Designing a nanobody against a Zierdtviridae minor tail protein

A tyrosine in a target loop offers a binder both an aromatic ring to rest against and a hydroxyl to hydrogen-bond with. It belongs to a minor tail protein from unclassified Zierdtviridae.

Target sequence: MAERVYRRDVERVFAQWVAAGREVGALAALDDGERYGIAPGSDANGIAWTVVTVSAHTGGSRVPSLGVPYLGRTARTAHDVLASMLAAWRMIIDNERAARSTGGK

Starting nanobody: QVQLVETGGGLVQAGGSLRLSCAASGNISRIFSDGWFRQAPGKQRELVAAIFINGQTEYADSVKGRFTISRDNTKGSVYLQMNSLKPEDTAVYYCAAIIFSRRGRFRAYWGRGTQVTVSS

Backbone model:
């Protein structure tokens, strides 16, 4: 039986996803005092998990923008989608490291 | 640089079918997620269907069992098969894509929309 996916599970994979996304250049550097976050949002269909930016100055988060991916309506979907993106990004990182090692000796 | 173009909209009688297509131009294949959204006059834009990088799909409750999203990775096209159409499906339908570029960057893109009108 598959275990329930909690918010903390999504947040754990999200942190890894942000780090990898920055390394591959898929996620832009943010202004000082901002960080990437994840929150359930809402749309006409109810709750939707989205990537947001969080301001250290106000503590508030912004509604999803054009540059922020929709991650699905459930914690399990958001977790699994983030994990799949992370795996794709890690493959790119590993390939780039291998290429540098071969060429940079 | 990337443009999304919707085709396949039009006028159809209730109970009929339409197939929407969304093609991306440019040299970037879709990798992460694609979706169809719709907006009827005076209403908020809503998700109709999504297909994610891992192949999972999600549908609005109002279209489950009637609509099917699919993706052709060789063509880089996304489709929405709409069966058993109802007048409440009348809306402008937009495709949206999150595209992974060669440098690892991704961006969200929206098409201009295509009108679907279902007459009783």
């Amino acid at each position: 039986m598959a275990e329930r996916v909690y918010r903390r599970d999504v947040e754990r994979v999200f942190a890894q996803w942000v780090a990898a996304g920055r390394e591959v250049g898929a996620l832009a550097a943010l202004d000082d005092g901002e960080r990437y976050g994840i929150a359930p949002g809402s749309d006409a269909n109810g709750i939707a998990w989205t990537v947001v930016t969080v301001s250290a100055h106000t503590g508030g988060s912004r509604v999803p923008s054009l540059g922020v991916p929709y991650l699905g309506r459930t914690a399990r979907t958001a977790h699994d989608v983030l994990a799949s993106m992370l795996a794709a990004w890690r493959m790119i990182i590993d390939n780039e490291r291998a290429a540098r090692s071969t060429g940079g000796k | 640089q990337v443009q999304l173009v919707e085709t396949g909209g039009g006028l159809v009688q209730a109970g009929g079918s339409l197939r929407l297509s969304c093609a991306a131009s440019g040299n970037i294949s879709r990798i992460f997620s694609d979706g169809w959204f719709r907006q009827a006059p005076g209403k908020q834009r809503e998700l109709v269907a999504a297909i994610f990088i891992n192949g999972q799909t999600e549908y609005a409750d109002s279209v489950k069992g009637r609509f099917t999203i699919s993706r052709d990775n060789t063509k880089g096209s996304v489709y929405l098969q709409m069966n058993s159409l109802k007048p409440e499906d009348t809306a402008v339908y937009y495709c949206a894509a999150i595209i992974f570029s060669r440098r690892g960057r991704f961006r969200a893109y929206w098409g201009r929309g295509t009108q679907v009108t279902v007459s009783s």

Numbering runs sequentially along each chain, without an antibody scheme. That tyrosine is target Tyr70, initially met by binder Leu47, Ala50, Phe52 and Glu58. Nearby, a target helix presents Thr77, Asp80, Met85 and Trp89. Every structure and binding outcome here is computed rather than measured. All substitutions are in the binder, and each design is made from, and compared with, the best design so far.

1. Q: What do S33F, F52L and A108V do? A: Predicted affinity is lower, so the starting design stays. In CDR2, Phe52 lay against target Tyr70, Leu71, Gly72, Thr77 and Val81, a patch leucine may cover less well. The variant cannot be placed reliably, however, and its CDR1 and CDR3 substitutions may also matter.

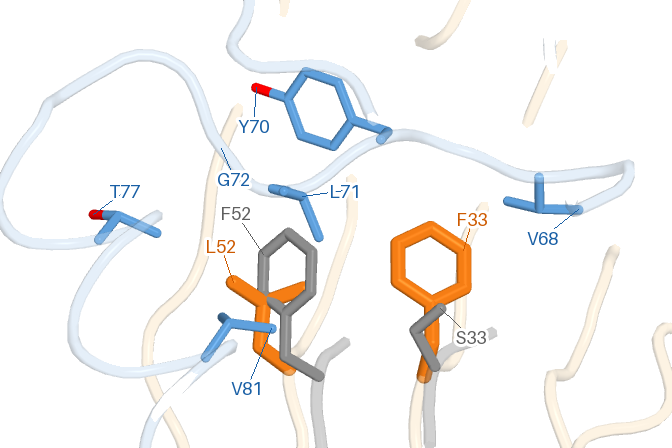
F52L and S33F near target Tyr70 and Val81, with old side chains gray, new ones orange and target residues blue. Dashes in these pictures mark polar contacts in a single prediction; the text counts only contacts that most of the models share.

2. Q: How do N54Y, Y59M and I98K fare? A: They are disfavored by the calculation, with no dependable binding geometry. Asn54 in CDR2 grazed the target helix, where tyrosine might crowd, while Ile98 in CDR3 touched target Pro69, where a positive charge may fit poorly.

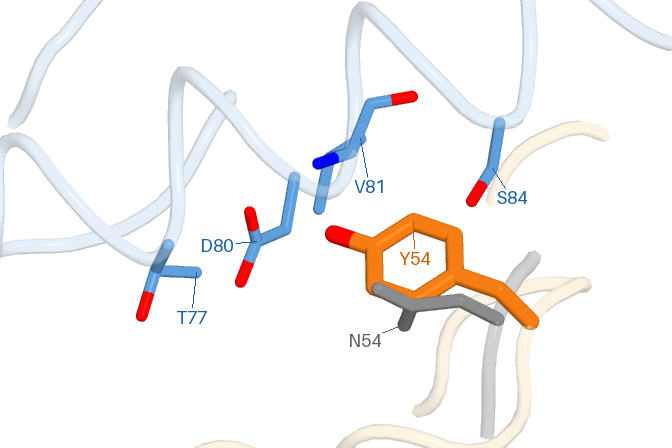
N54Y overlaid on the earlier pose, near target Asp80, Val81 and Ser84.

3. Q: What follows from F32V and I98V? A: Predicted affinity is about the same, and neither is kept. The valines still touch target Met85 and Pro69, respectively, suggesting that smaller hydrophobic groups suffice. Elsewhere, binder Glu58 loses its hydrogen bond to target Thr77.

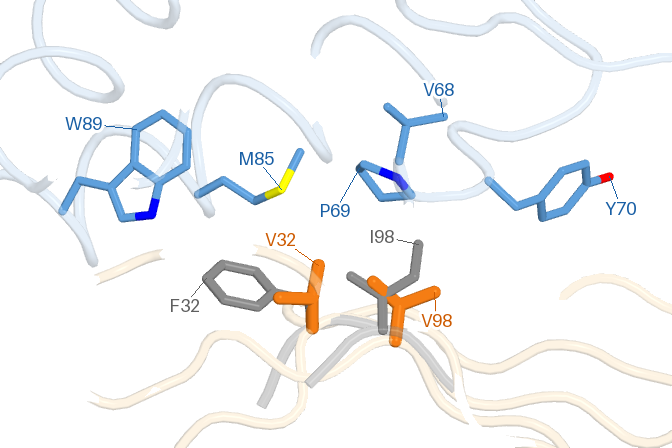
F32V and I98V near target Pro69 and Met85.

4. Q: And S29G with F32L, both in CDR1? A: Predicted affinity is higher, making this the best design so far. Position 29 has no lasting contact, and Leu32 still meets target Met85. The binder shifts: its Asn54 hydrogen-bonds to target Asp80 and its Glu58 forms a salt bridge with target Arg73. These gains may outweigh the contacts Phe52 and Glu58 give up.

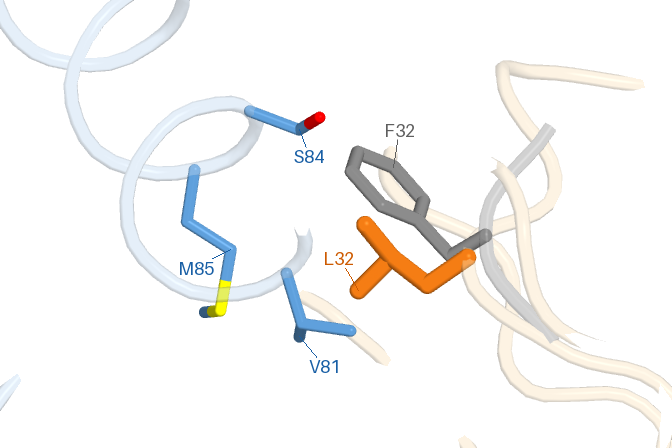
F32L near target Val81 and Met85, with the old binder overlaid on the new pose.

5. Q: What happens with E58D, F100Y and R102Y? A: Predicted affinity is far lower, and the placement is uncertain. Glu58 in CDR2 bonded to target Tyr70 and Arg73; aspartate keeps the charge but may lack the reach. The new CDR3 tyrosines could also contribute.

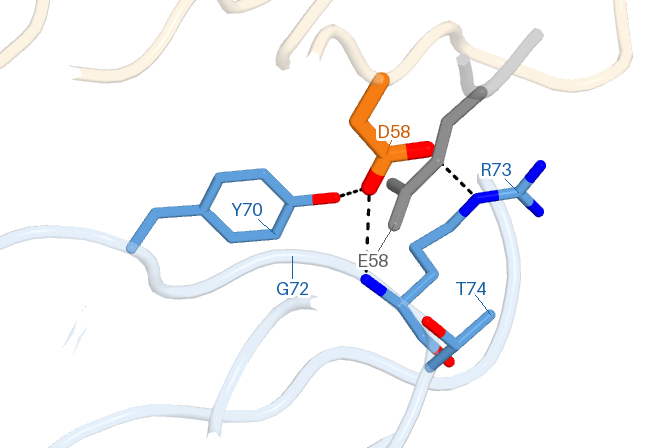
E58D near target Tyr70 and Arg73.

6. Q: Where do F52L, F100Y and R105N lead? A: The calculation strongly disfavors them and settles on no clear complex. Binder Phe52 rested on target Tyr70, and binder Phe100 on target Met85, Ala88 and Trp89. Removing one ring and adding a hydroxyl to the other may disturb both patches.

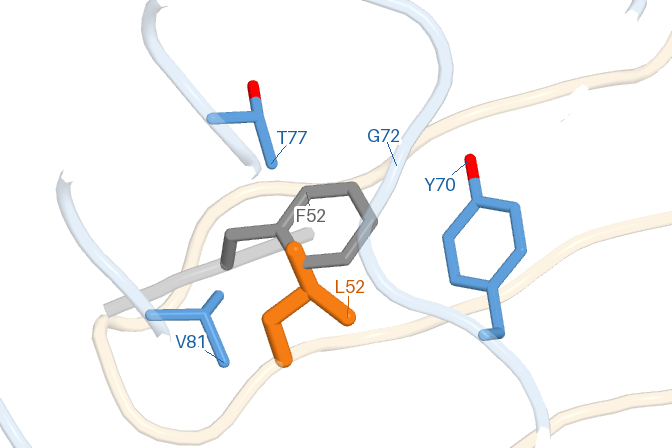
F52L near target Tyr70, Gly72 and Thr77.

7. Q: What about N54Q, G104A and R105Y? A: Predicted affinity is much lower, without a trustworthy pose. Binder Asn54 hydrogen-bonded to target Asp80, and the Gly104 backbone to target Trp89. A longer amide or a less flexible CDR3 could misalign those bonds.

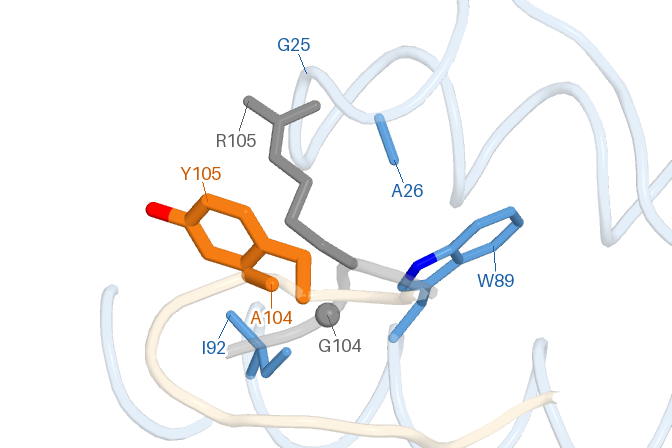
G104A and R105Y overlaid on the earlier pose, near target Ala26 and Trp89.

8. Q: How does Q56N with F100N compare? A: The pair is strongly disfavored by the calculation. Gln56 in CDR2 leaned on target Arg76, and Phe100 covered a hydrophobic part of the target helix. Smaller amides may sacrifice that packing, though no reliable model shows it.

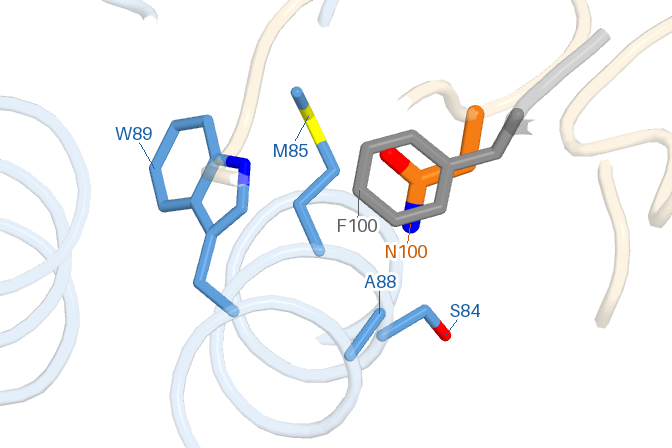
F100N overlaid on the earlier pose, near target Met85, Ala88 and Trp89.

9. Q: What comes of Q56N, E58D and R107E? A: Predicted affinity is far lower, and the binding mode is unresolved. Binder Arg107 had no persistent contact, so shortening the CDR2 side chains that reached target Arg76 and Arg73 is a plausible cause.

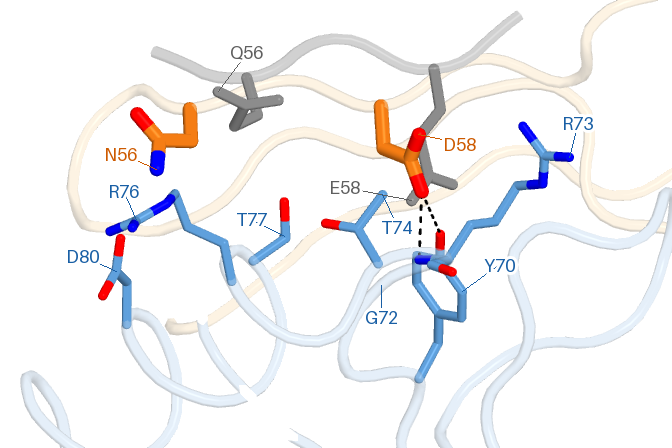
E58D and Q56N near target Tyr70, Arg73 and Arg76.

10. Q: What if Q56N comes with I99L? A: The calculation heavily disfavors this design and cannot place it with confidence. Ile99 in CDR3 made no stable target contact. Losing the contact of binder Gln56 with target Arg76, or reshaping CDR3, could be responsible.

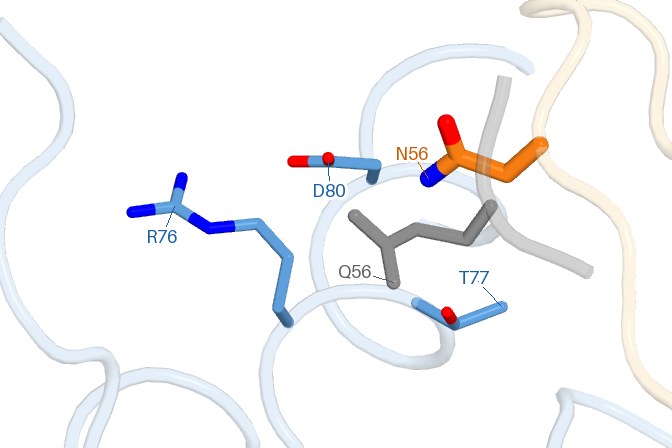
Q56N near target Arg76, Thr77 and Asp80.

11. Q: What is the effect of F52E and F106D? A: Predicted affinity is much lower, with no credible pose. Binder Phe52 covered target Tyr70, while Phe106 in CDR3 covered target Val68, Pro69 and Met85. Burying carboxylates against these largely nonpolar surfaces is probably costly.

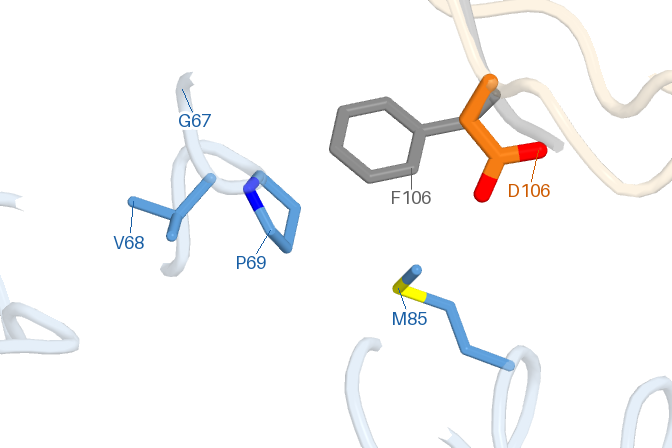
F106D overlaid on the earlier pose, near target Val68, Pro69 and Met85.

12. Q: How do L32F, R103G and F106L turn out? A: Predicted affinity is lower. The pose shifts, binder Phe32 reaches target Trp89, and residue 106 leaves the target's Pro69 patch for Trp17, Ala26 and Trp89. Binder Asn54 loses its bond to target Asp80, which the new contacts may not repay.

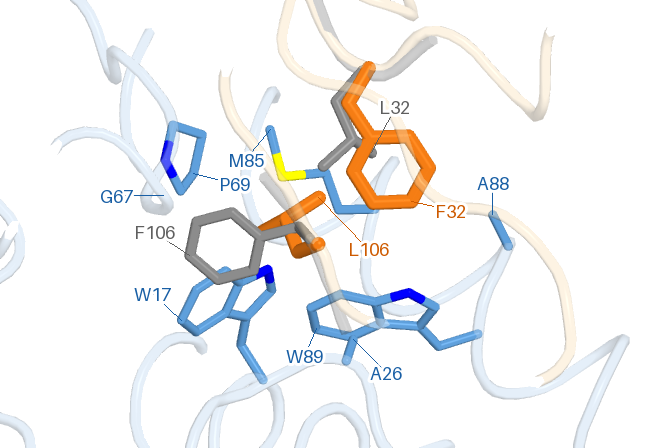
F106L and L32F near target Trp17, Met85 and Trp89, with the old binder overlaid on the new pose.

13. Q: What do Q56N, I98E and F100N bring? A: Predicted affinity is far higher, and all three carry forward. Binder Asn56 hydrogen-bonds to target Thr77, while Asn100 only brushes the helix. Where Ile98 had no steady contact, Glu98 lies against target Pro69 and Tyr70 and hydrogen-bonds to the Tyr70 backbone. Design 8 differs only in lacking I98E, so that substitution makes the difference in this combination, probably by anchoring CDR3 to a backbone NH.

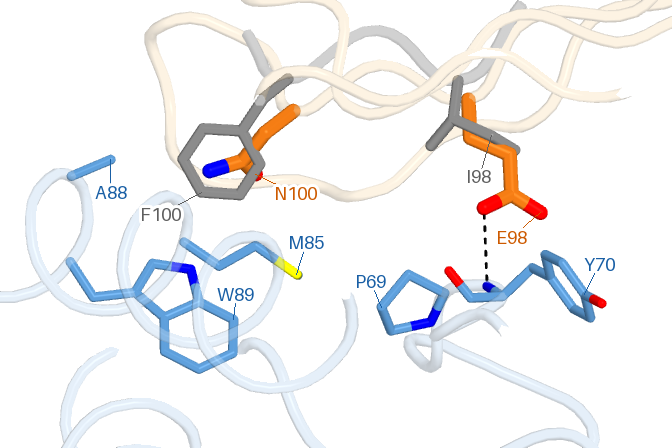
F100N and I98E near target Pro69, Tyr70 and Met85.

14. Q: What results from E58Y and R105T? A: They are strongly disfavored by the calculation, leaving the geometry in doubt. Binder Arg105 only skimmed target Gly25 and Ala26. The likelier cause is Tyr58, which is bulky and cannot form the salt bridge to target Arg73.

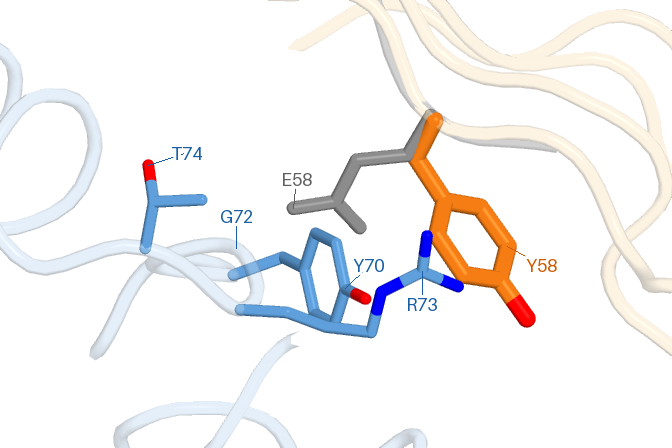
E58Y overlaid on the earlier pose, near target Tyr70 and Arg73.

15. Q: And E58Q with F106S? A: Predicted affinity is far lower, and no convincing complex emerges. Glutamine keeps roughly the reach of glutamate but lacks the charge that paired with target Arg73. Serine removes the ring that covered target Val68, Pro69 and Met85. Either loss could matter.

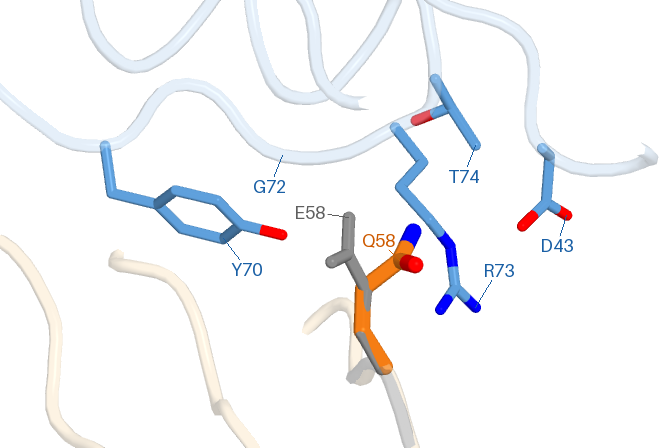
E58Q overlaid on the earlier pose, near target Tyr70 and Arg73.

16. Q: How do I31T, S101T and F106L compare? A: They are favored by the calculation and join the best design so far. Neither threonine holds a target contact. Leu106 gives up target Met85 but, unlike in design 12, stays on Gly67, Val68 and Pro69. Binder Arg105 gains a hydrogen bond to the target Val24 backbone, while binder Arg30 loses one to target Ser84. No single substitution can be credited.

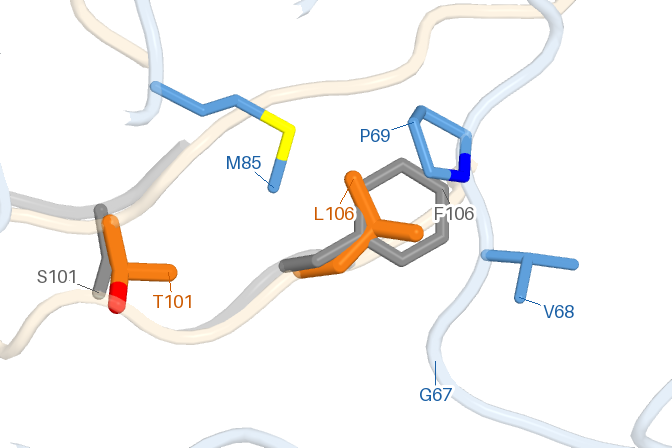
F106L and S101T near target Val68, Pro69 and Met85.

17. Q: What happens with I53L, N56T and R105I? A: Predicted affinity is lower, so none is kept. Leu53 in CDR2 only grazes target Ser84, Thr56 touches target Thr77 without hydrogen-bonding, and Ile105 loses the bond to target Val24. Added packing by binder Phe52 and Leu106 apparently fails to compensate.

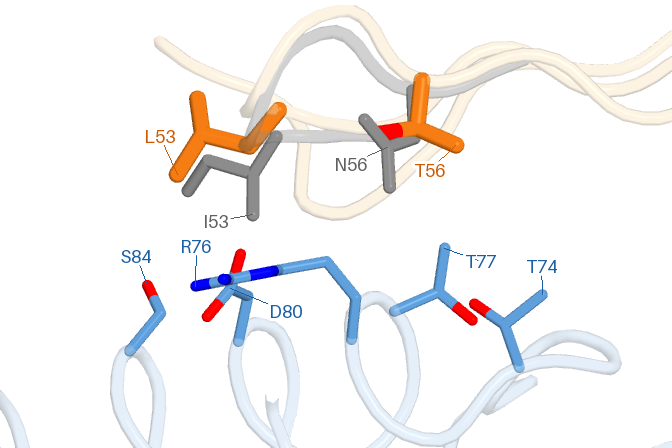
I53L and N56T near target Thr77 and Ser84.

The best design overall is design 16, carrying S29G, I31T, F32L, Q56N, I98E, F100N, S101T and F106L. Its predicted affinity is far higher than that of the start, and its interface is modelled with confidence.

Final sequence: QVQLVETGGGLVQAGGSLRLSCAASGNIGRTLSDGWFRQAPGKQRELVAAIFINGNTEYADSVKGRFTISRDNTKGSVYLQMNSLKPEDTAVYYCAAEINTRRGRLRAYWGRGTQVTVSS

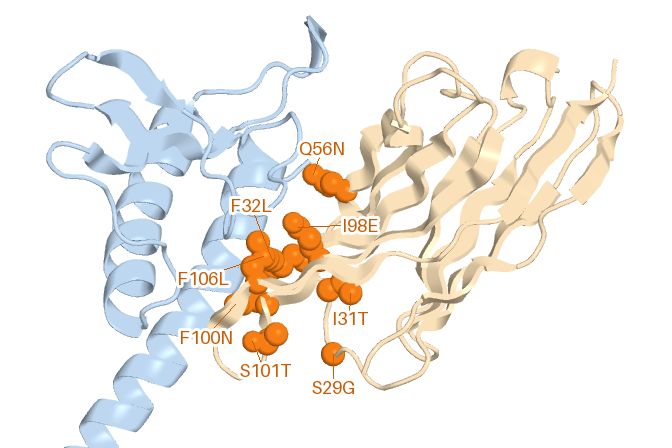
The final complex, with the target pale blue, the binder pale orange and side chains that differ from the start as orange spheres.

What does this target want from a binder? The predictions favor a grip on its Tyr70 loop: an aromatic ring at binder position 52, glutamate at 58 reaching target Tyr70 and Arg73, and glutamate at 98 meeting the loop's backbone. Along the helix, they favor asparagines at binder positions 54 and 56, bonding to target Asp80 and Thr77. Leucine suits binder positions 32 and 106, against target Met85 and Pro69, while binder Gly104 and Arg105 add hydrogen bonds.

Designs that shorten or neutralize Glu58, replace the ring at 52, or put a polar residue at 106 are all disfavored, although each carries other substitutions too. Asparagines at 56 and 100 are favored only alongside Glu98, so the predictions argue against adopting them without it.